# Reading a nanobody interface on SecB

The binder, a nanobody, covers a patch of the preprotein translocase subunit SecB from Roseivirga. The patch runs from the target's N-terminal segment, across a helix bearing aromatic and basic side chains, to a stretch near the C-terminus.

Target sequence: MNQLGFAIANIRTTEFAILKENFSGEIDAEFGTAFRIGANNEETFIAIHFEVQFLSKEKTVIKLAVECAFDIEEKSFASFLNEKNQELSIPGGFCRHLAVITVGTARGILHEKLNDTDFEEVILPSINVTEHIQEETVILKSK

Starting nanobody: DVQLQASGGGSVQAGGSLRLSCVASQNLSDFFDFGWYRQVPGSQRERVALIGDGFIAYAGSVEGRFTISRDNAKNSIYLQMNNLKPEDSAVYYCRADGFRPYWGQGTQVTVSS

This is the structural model for those sequences.
């Protein structure tokens, strides 16, 4: 647990694929990204799932999905919980912060996965997480 | 307890500039991100600028005219407002997100034609 009351508890590469049959000789400048946010009330975790797809002529050539699970200080996690409806209300700024960490983790994983391949020069660019996580408060249903 | 003190509002003619300040009672590194919001009486508050680790974002209505910044040594967040328009008149609030949101008191900005 760091000074701010959370820690990276787990990192998983949930998907990685190179689809060489879709490569037309050049990776497109545009790429696809997605985020999902989840929670585990029983173990006070918040998980960020991040996916990126690199394209060639609009067909996916490289796909990576990474999930980071974050252990949260118990008192802070309890403050997110609305016991009446089993919802978590998480400040948007915290979720954006976790998303930035997850993107950085994915960048390192991508680099290592592409080492010694024909795509070694592909690097995950900077991602403005505010395009995906704009909320003042992120509401999650408790599992 | 976290205290945020917003200041720097005032009256200015259209085309003018103002700089808002928000001083936190704790180190800015204790928070995850910060925003400036504004509200006209009878309307919902709107976010005009957001700053976090690795990103800055603006509302479209202020992009290119407003700049959010931070000074960790002074525990301060700023909003530089240039080329002000009458429609920018509002009470401006700063917000800091830790594990809960914290709001500053408002500072009035009035832009006359």
């Amino acid at each position: 647990m760091n000074q701010l009351g959370f820690a990276i508890a787990n990192i998983r590469t949930t998907e990685f694929a190179i689809l060489k049959e879709n490569f037309s000789g050049e990776i497109d400048a545009e790429f696809g990204t997605a985020f999902r946010i989840g929670a585990n009330n029983e173990e006070t975790f918040i998980a960020i799932h991040f996916e990126v797809q690199f394209l060639s002529k609009e067909k996916t050539v490289i796909k990576l999905a990474v999930e980071c699970a974050f252990d949260i200080e118990e008192k802070s996690f309890a403050s997110f919980l609305n016991e009446k409806n089993q919802e978590l209300s998480i400040p948007g700024g915290f979720c954006r912060h976790l998303a930035v960490i997850t993107v950085g983790t994915a960048r390192g994983i991508l680099h290592e996965k592409l080492n010694d391949t024909d795509f070694e020069e592909v690097i995950l660019p900077s991602i403005n997480v505010t395009e995906h996580i704009q909320e003042e408060t992120v509401i999650l249903k408790s599992k | 307890d976290v205290q945020l003190q917003a200041s720097g509002g005032g009256s200015v003619q259209a085309g003018g500039s103002l700089r808002l300040s928000c001083v936190a009672s704790q180190n800015l590194s204790d928070f995850f991100d910060f925003g400036w919001y504004r509200q006209v009486p009878g309307s919902q508050r709107e976010r005009v600028a957001l700053i976090g680790d690795g990103f800055i974002a603006y509302a479209g209505s202020v992009e290119g005219r407003f700049t959010i910044s931070r000074d960790n040594a002074k525990n301060s967040i700023y909003l530089q407002m240039n080329n002000l328009k009458p429609e920018d008149s509002a009470v401006y609030y700063c917000r800091a997100d830790g594990f809960r949101p914290y709001w500053g008191q408002g500072t009035q900005v009035t832009v006359s034609s």

Nothing here rests on measurements: every structure and every effect on binding is predicted. Numbering is sequential along each chain, with no antibody scheme applied. Each step makes one or more swaps in the parent sequence, meaning the best design up to that point.

## Around SecB's Gly93, Phe94 and Arg96

The first step changes aspartate 97 to asparagine in CDR3. The aspartate lies against SecB's Pro91 and Gly93, hydrogen-bonds to the Gly93 backbone and forms a salt bridge with the target's Arg96. Following the swap, predicted binding is sharply reduced. No reliable binding mode emerges. Asparagine keeps the size but drops the charge, so the salt bridge probably matters.

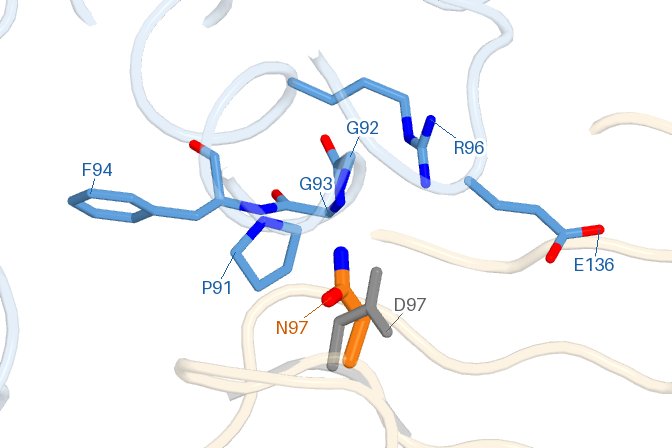
Aspartate 97 to asparagine near SecB's Gly93 and Arg96, with the old side chain gray, the new one orange and target residues blue. In every panel, a dashed line is a polar contact in that particular model; only those that persist from model to model count as bonds in the text.

Next comes aspartate 33 to tryptophan in CDR1. This aspartate also touches SecB's Gly93 and pairs with Arg96. When tryptophan enters the parent sequence, modelled binding is greatly weakened. The complex becomes uncertain, plausibly because a bulky neutral ring cannot balance the arginine's charge.

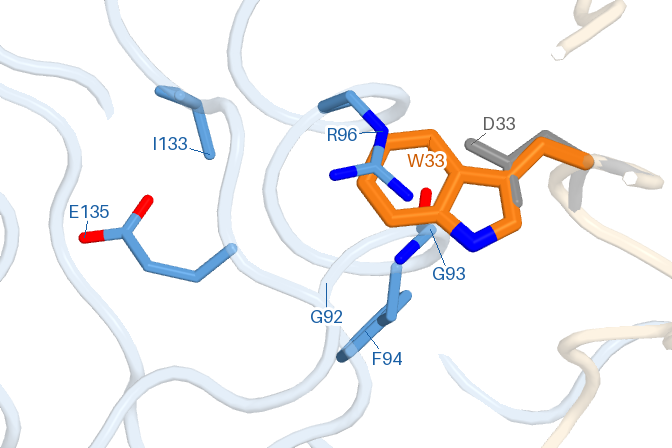
Aspartate 33 to tryptophan, with SecB's Gly93, Arg96 and Glu135.

Step three combines glycine 98 to tyrosine with phenylalanine 99 to tyrosine in CDR3. The glycine grazes SecB's Pro91 and Phe94, while the phenylalanine nestles against its Leu4, Gly5, Ser76, Phe80 and Phe94. This variant is expected to bind far less tightly than the parent sequence. Its placement is unresolved. Crowding at 98 or a hydroxyl in a greasy pocket at 99 could be responsible.

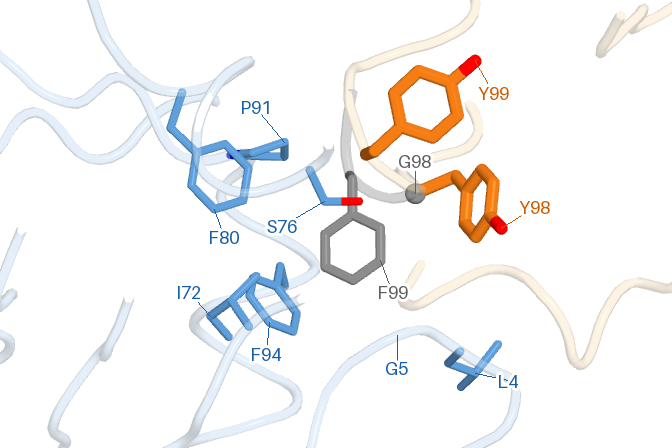
Glycine 98 and phenylalanine 99 to tyrosine, with SecB's Leu4, Phe80, Pro91 and Phe94.

Aspartate 33 to glycine then arrives with phenylalanine 99 to isoleucine, replacing a partner of SecB's Arg96 and the ring in that pocket. The pair is a large predicted loss for binding. There are no dependable contacts to inspect, and the missing charge may explain it without any contribution from isoleucine.

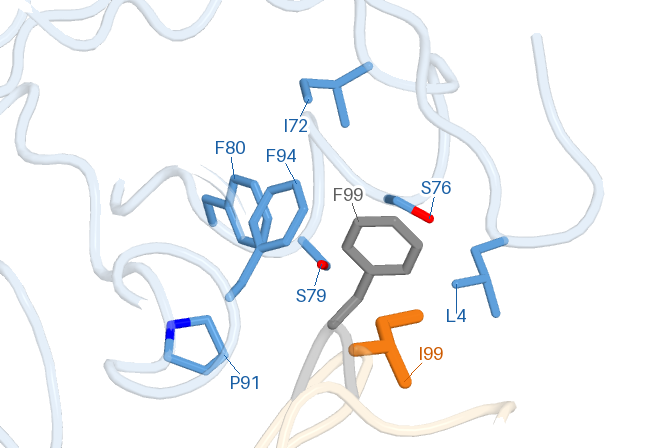
Phenylalanine 99 to isoleucine, with SecB's Leu4, Ser76, Phe80 and Phe94.

Step five is phenylalanine 99 to methionine alone, again replacing the ring between SecB's Leu4, Phe80 and Phe94. Relative to the parent sequence, it is predicted to bind better. Methionine keeps the target's Gly5, Ser76 and Phe94, gives up Leu4 and Phe80, and reaches Phe6. A flexible, unbranched chain may follow this pocket's shape more easily. Met99 is carried forward.

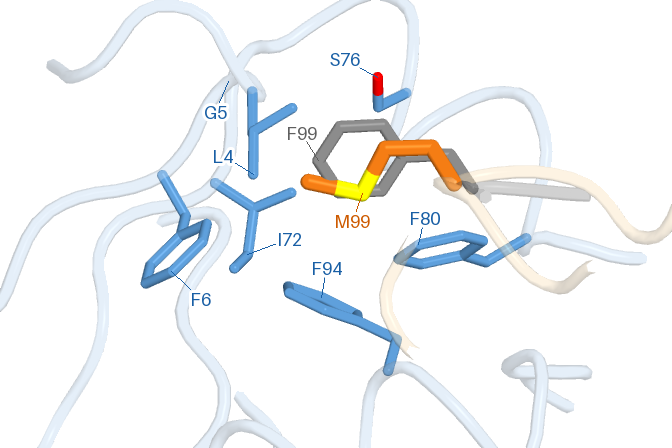
Phenylalanine 99 to methionine, with SecB's Gly5, Phe6, Ser76 and Phe94.

## SecB's central helix and the rim of the site

Step six pairs aspartate 33 to phenylalanine with phenylalanine 55 to tyrosine. The aspartate is a charge partner of SecB's Arg96, and the CDR2 ring covers its Arg96, Val100, Val129 and Thr130. Following these swaps, computed binding drops steeply. The nanobody has no convincing position on the target. Losing the acid could be enough, so this says little about the tyrosine.

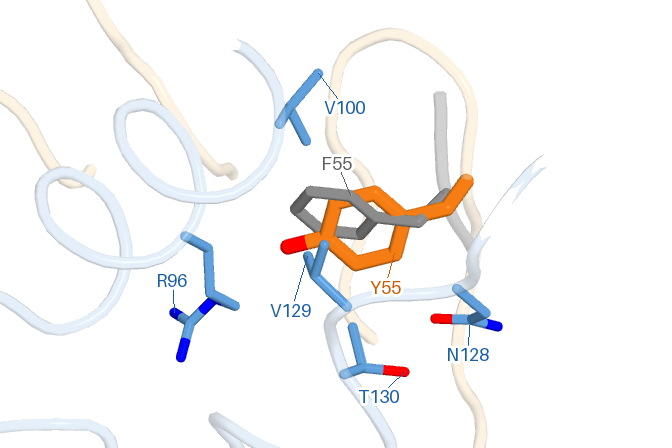
Phenylalanine 55 to tyrosine, with SecB's Arg96, Val100, Val129 and Thr130.

Proline 101 to glycine alters a CDR3 residue that only brushes SecB's Pro91. When it is introduced, predicted binding is much weaker. Glycine still brushes Pro91, but the binder's Met99 loses the target's Phe6. The proline likely stiffens the loop and helps aim the methionine.

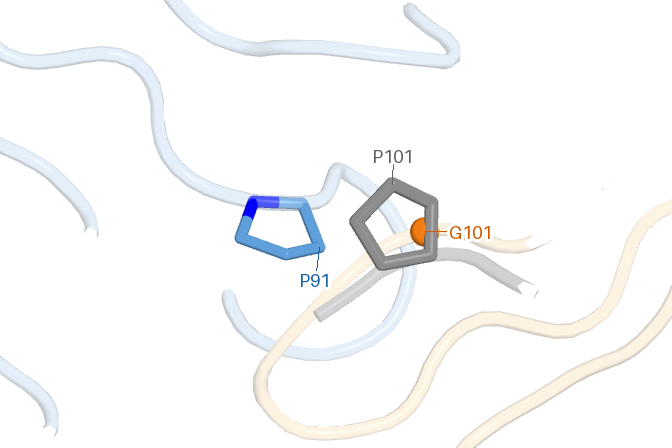
Proline 101 to glycine, with SecB's Pro91.

Step eight takes aspartate 33 to glutamine and aspartate 97 to glutamine, replacing both acids that pair with SecB's Arg96. The variant should, by prediction, bind far less tightly than the parent sequence. No clear complex forms in the model. Amides can hydrogen-bond, but apparently cannot stand in for these charges.

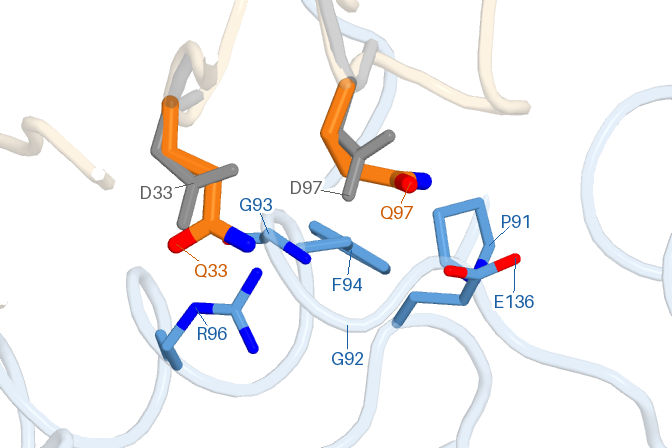
Aspartates 33 and 97 to glutamine, with SecB's Gly93, Arg96 and Glu136.

Serine 29 to glutamate changes a CDR1 residue with only a glancing contact to SecB's Leu4. The swap is roughly binding-neutral in the model. Glutamate is equally peripheral, which presumably leaves its charge little to do. The parent sequence keeps serine.

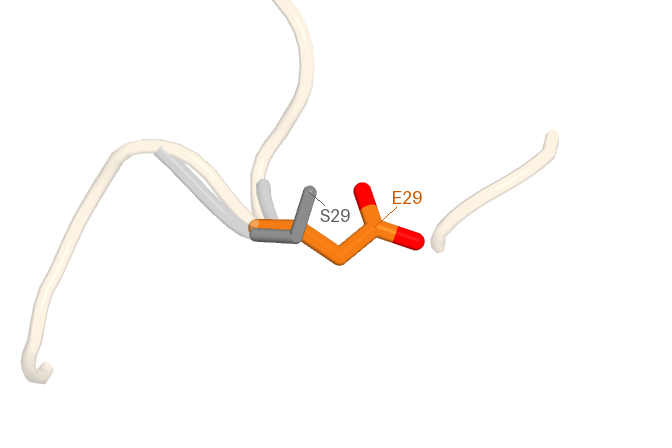
Serine 29 to glutamate, with no target residue close enough to be drawn.

Aspartate 33 to arginine reverses the charge beside SecB's Gly93 and Arg96. Relative to the parent sequence, it is predicted to bind far worse. The binding mode is undetermined, but the swap would presumably turn an attraction into a repulsion.

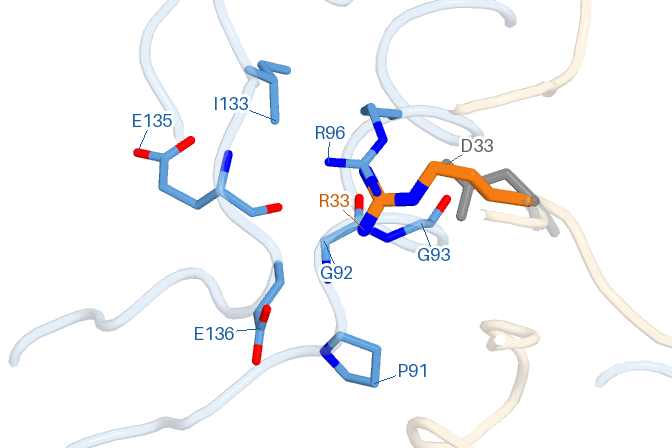
Aspartate 33 to arginine, with SecB's Gly93, Arg96 and Glu135.

## The hydrophobic patches flanking SecB's Arg96

Step eleven joins phenylalanine 32 to tyrosine with phenylalanine 55 to leucine. The first ring, in CDR1, sits among SecB's Leu4, Phe6, Gly93, Phe94 and His97, and the second spans its Arg96, Val100, Val129 and Thr130. Following the swaps, predicted binding is heavily reduced. The modelled arrangement is unreliable. A poorly accommodated hydroxyl at 32 and reduced coverage at 55 are both candidates.

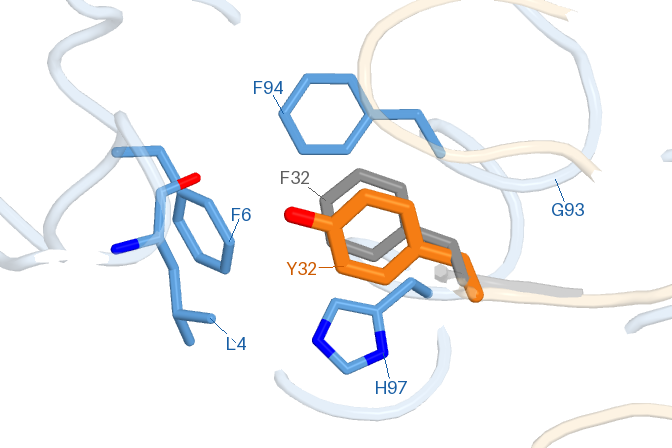
Phenylalanine 32 to tyrosine, with SecB's Leu4, Phe6, Phe94 and His97.

Next are leucine 50 to phenylalanine in CDR2 and arginine 100 to tyrosine in CDR3. The leucine leans on SecB's Arg96, and the binder's arginine just reaches the target's Pro91. When both are introduced, modelled binding is severely weakened. No trustworthy contacts remain. A ring at 50 might crowd the salt bridges, though neither swap is isolated.

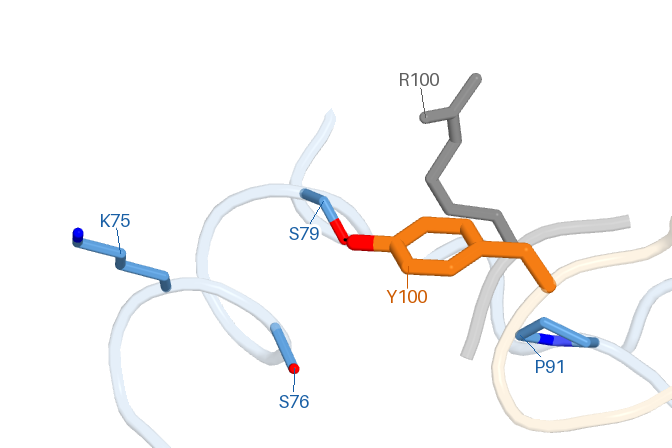
Arginine 100 to tyrosine, with SecB's Ser76, Ser79 and Pro91.

Phenylalanine 32 to tryptophan comes with alanine 57 to leucine. These enlarge the ring beside SecB's Phe6 and His97 and a small CDR2 residue touching its Thr130. The variant is expected to bind much less tightly than the parent sequence. It finds no settled orientation, perhaps because one or both sites lack spare room.

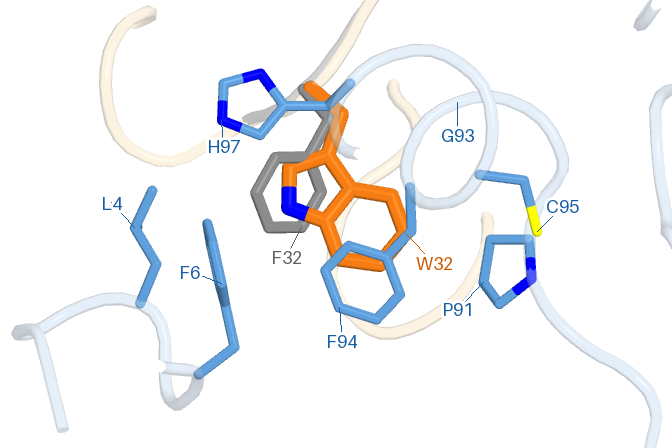
Phenylalanine 32 to tryptophan, with SecB's Leu4, Phe6, Phe94 and His97.

Aspartate 33 to lysine again replaces the CDR1 acid paired with SecB's Arg96. It is a major predicted loss for binding. The complex is poorly defined, and as with arginine, the lost salt bridge and an added like charge are the likely causes.

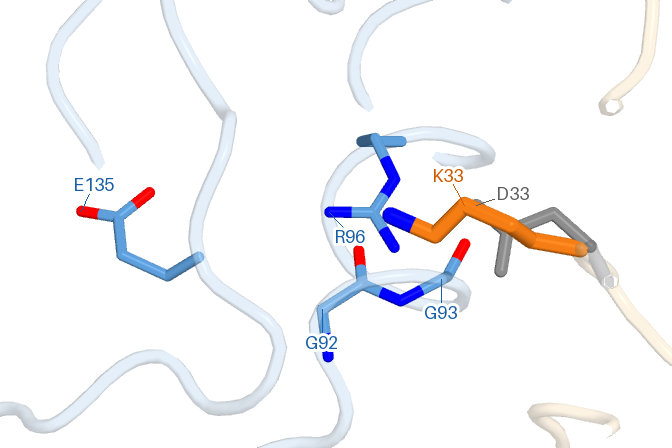
Aspartate 33 to lysine, with SecB's Gly93, Arg96 and Glu135.

Step fifteen makes phenylalanine 55 to tyrosine and isoleucine 56 to threonine in CDR2. The ring rests on SecB's Arg96, Val100, Val129 and Thr130, and the isoleucine's backbone hydrogen-bonds to its Asn128. Relative to the parent sequence, the pair is predicted to bind better. The same contacts persist, so they do not explain the gain, and neither swap can take sole credit. Tyrosine is evidently tolerated, which points to the lost aspartate in step six. Tyr55 and Thr56 join Met99 in the parent sequence.

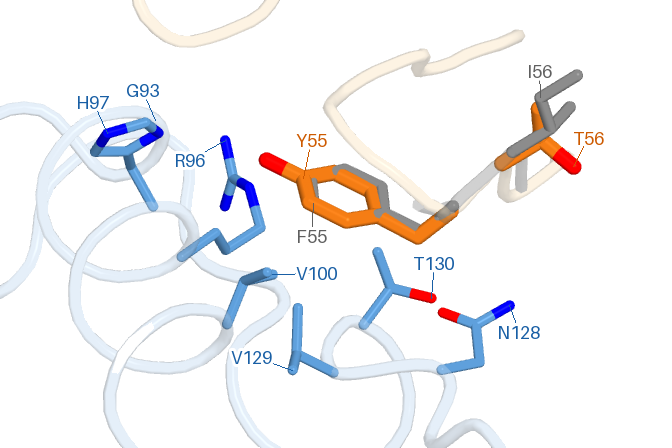
Phenylalanine 55 to tyrosine and isoleucine 56 to threonine, with SecB's Arg96, Val100, Asn128 and Thr130.

Phenylalanine 32 to leucine is then combined with methionine 99 to phenylalanine. Both outgoing residues touch SecB's Phe6 and Phe94. Following the swaps, computed binding falls sharply. No credible placement is found. The reversion undoes an earlier gain, but Phe99 supported a defined interface at the start, so shrinking residue 32 probably contributes.

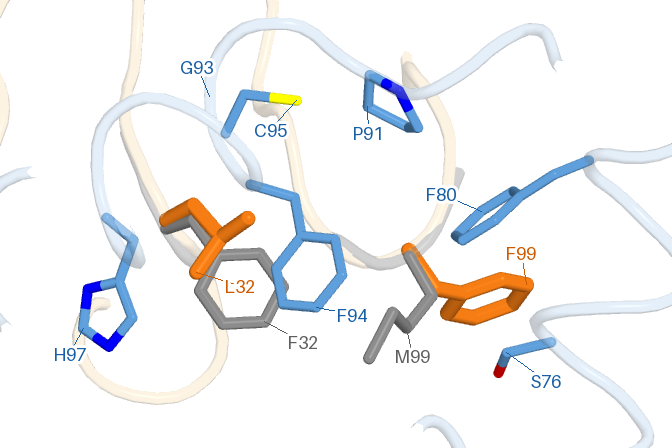
Phenylalanine 32 to leucine and methionine 99 to phenylalanine, with SecB's Phe80, Phe94 and His97.

## Back at SecB's Arg96

Aspartate 33 to phenylalanine now appears alone, replacing the acid against SecB's Gly93 and Arg96. When it is introduced, predicted binding is drastically weakened. The binding mode is again uncertain. Aromatic and basic replacements all fare poorly here, suggesting that the small acidic side chain is what counts.

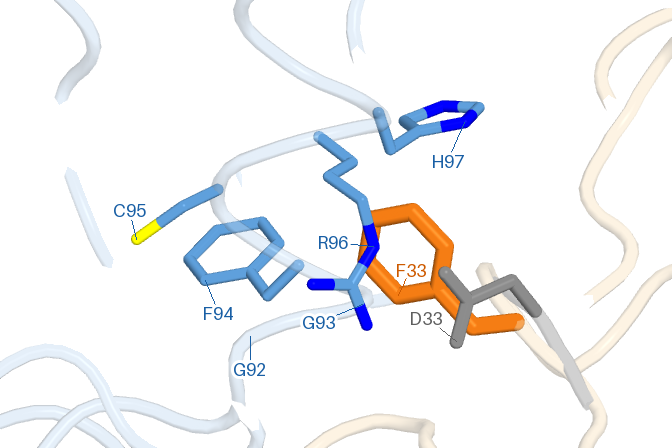
Aspartate 33 to phenylalanine, with SecB's Gly93, Phe94 and Arg96.

Leucine 50 to lysine changes the nonpolar residue lying along SecB's Arg96. This variant is expected to bind far less tightly than the parent sequence. The model cannot place it with confidence. Lysine probably spoils the leucine's fit and adds positive charge where the binder's framework Arg47 already sits close to the target's arginine.

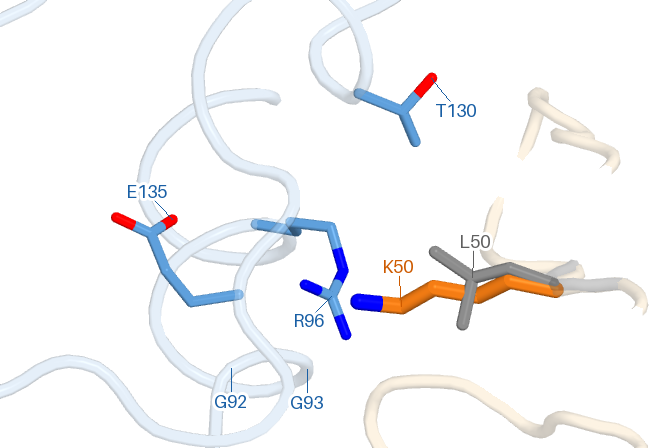
Leucine 50 to lysine, with SecB's Arg96, Thr130 and Glu135.

## What this surface asks of a binder

The best design overall comes from step fifteen and carries Tyr55, Thr56 and Met99. It is predicted to bind far better than the starting nanobody, with a confidently modelled interface.

Final nanobody: DVQLQASGGGSVQAGGSLRLSCVASQNLSDFFDFGWYRQVPGSQRERVALIGDGYTAYAGSVEGRFTISRDNAKNSIYLQMNNLKPEDSAVYYCRADGMRPYWGQGTQVTVSS

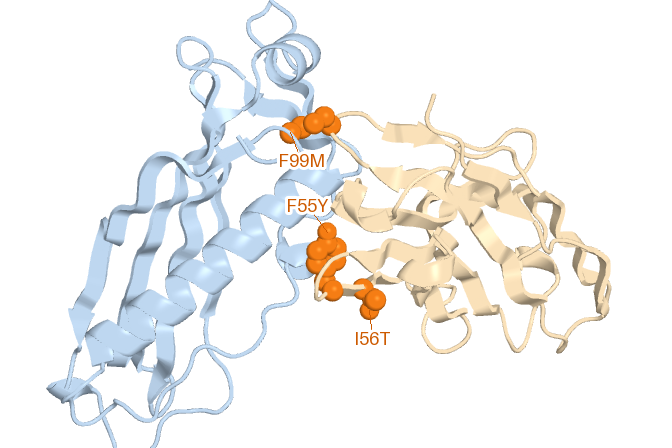
The final complex, with SecB pale blue, the nanobody pale orange and the side chains that differ from the start as orange spheres.

The predictions favor meeting SecB's Arg96 with the binder's Asp33 and Asp97, and laying Leu50 alongside it. For the hydrophobic patch around the target's Phe6 and Phe94, they favor the binder's Phe32 and a flexible Met99, with Pro101 probably bracing the loop. Toward the target's Val100 and Asn128 to Thr130, they favor Tyr55 and Thr56 together. The binder's Tyr37 and Arg95 also engage SecB's Glu136, the latter through a salt bridge, though neither is varied here.

In these models, the things to avoid are removing either aspartate's charge, adding positive charge beside SecB's Arg96 and loosening CDR3 with glycine at 101. Changing the binder's Phe32 also looks risky, although that evidence comes only from paired swaps.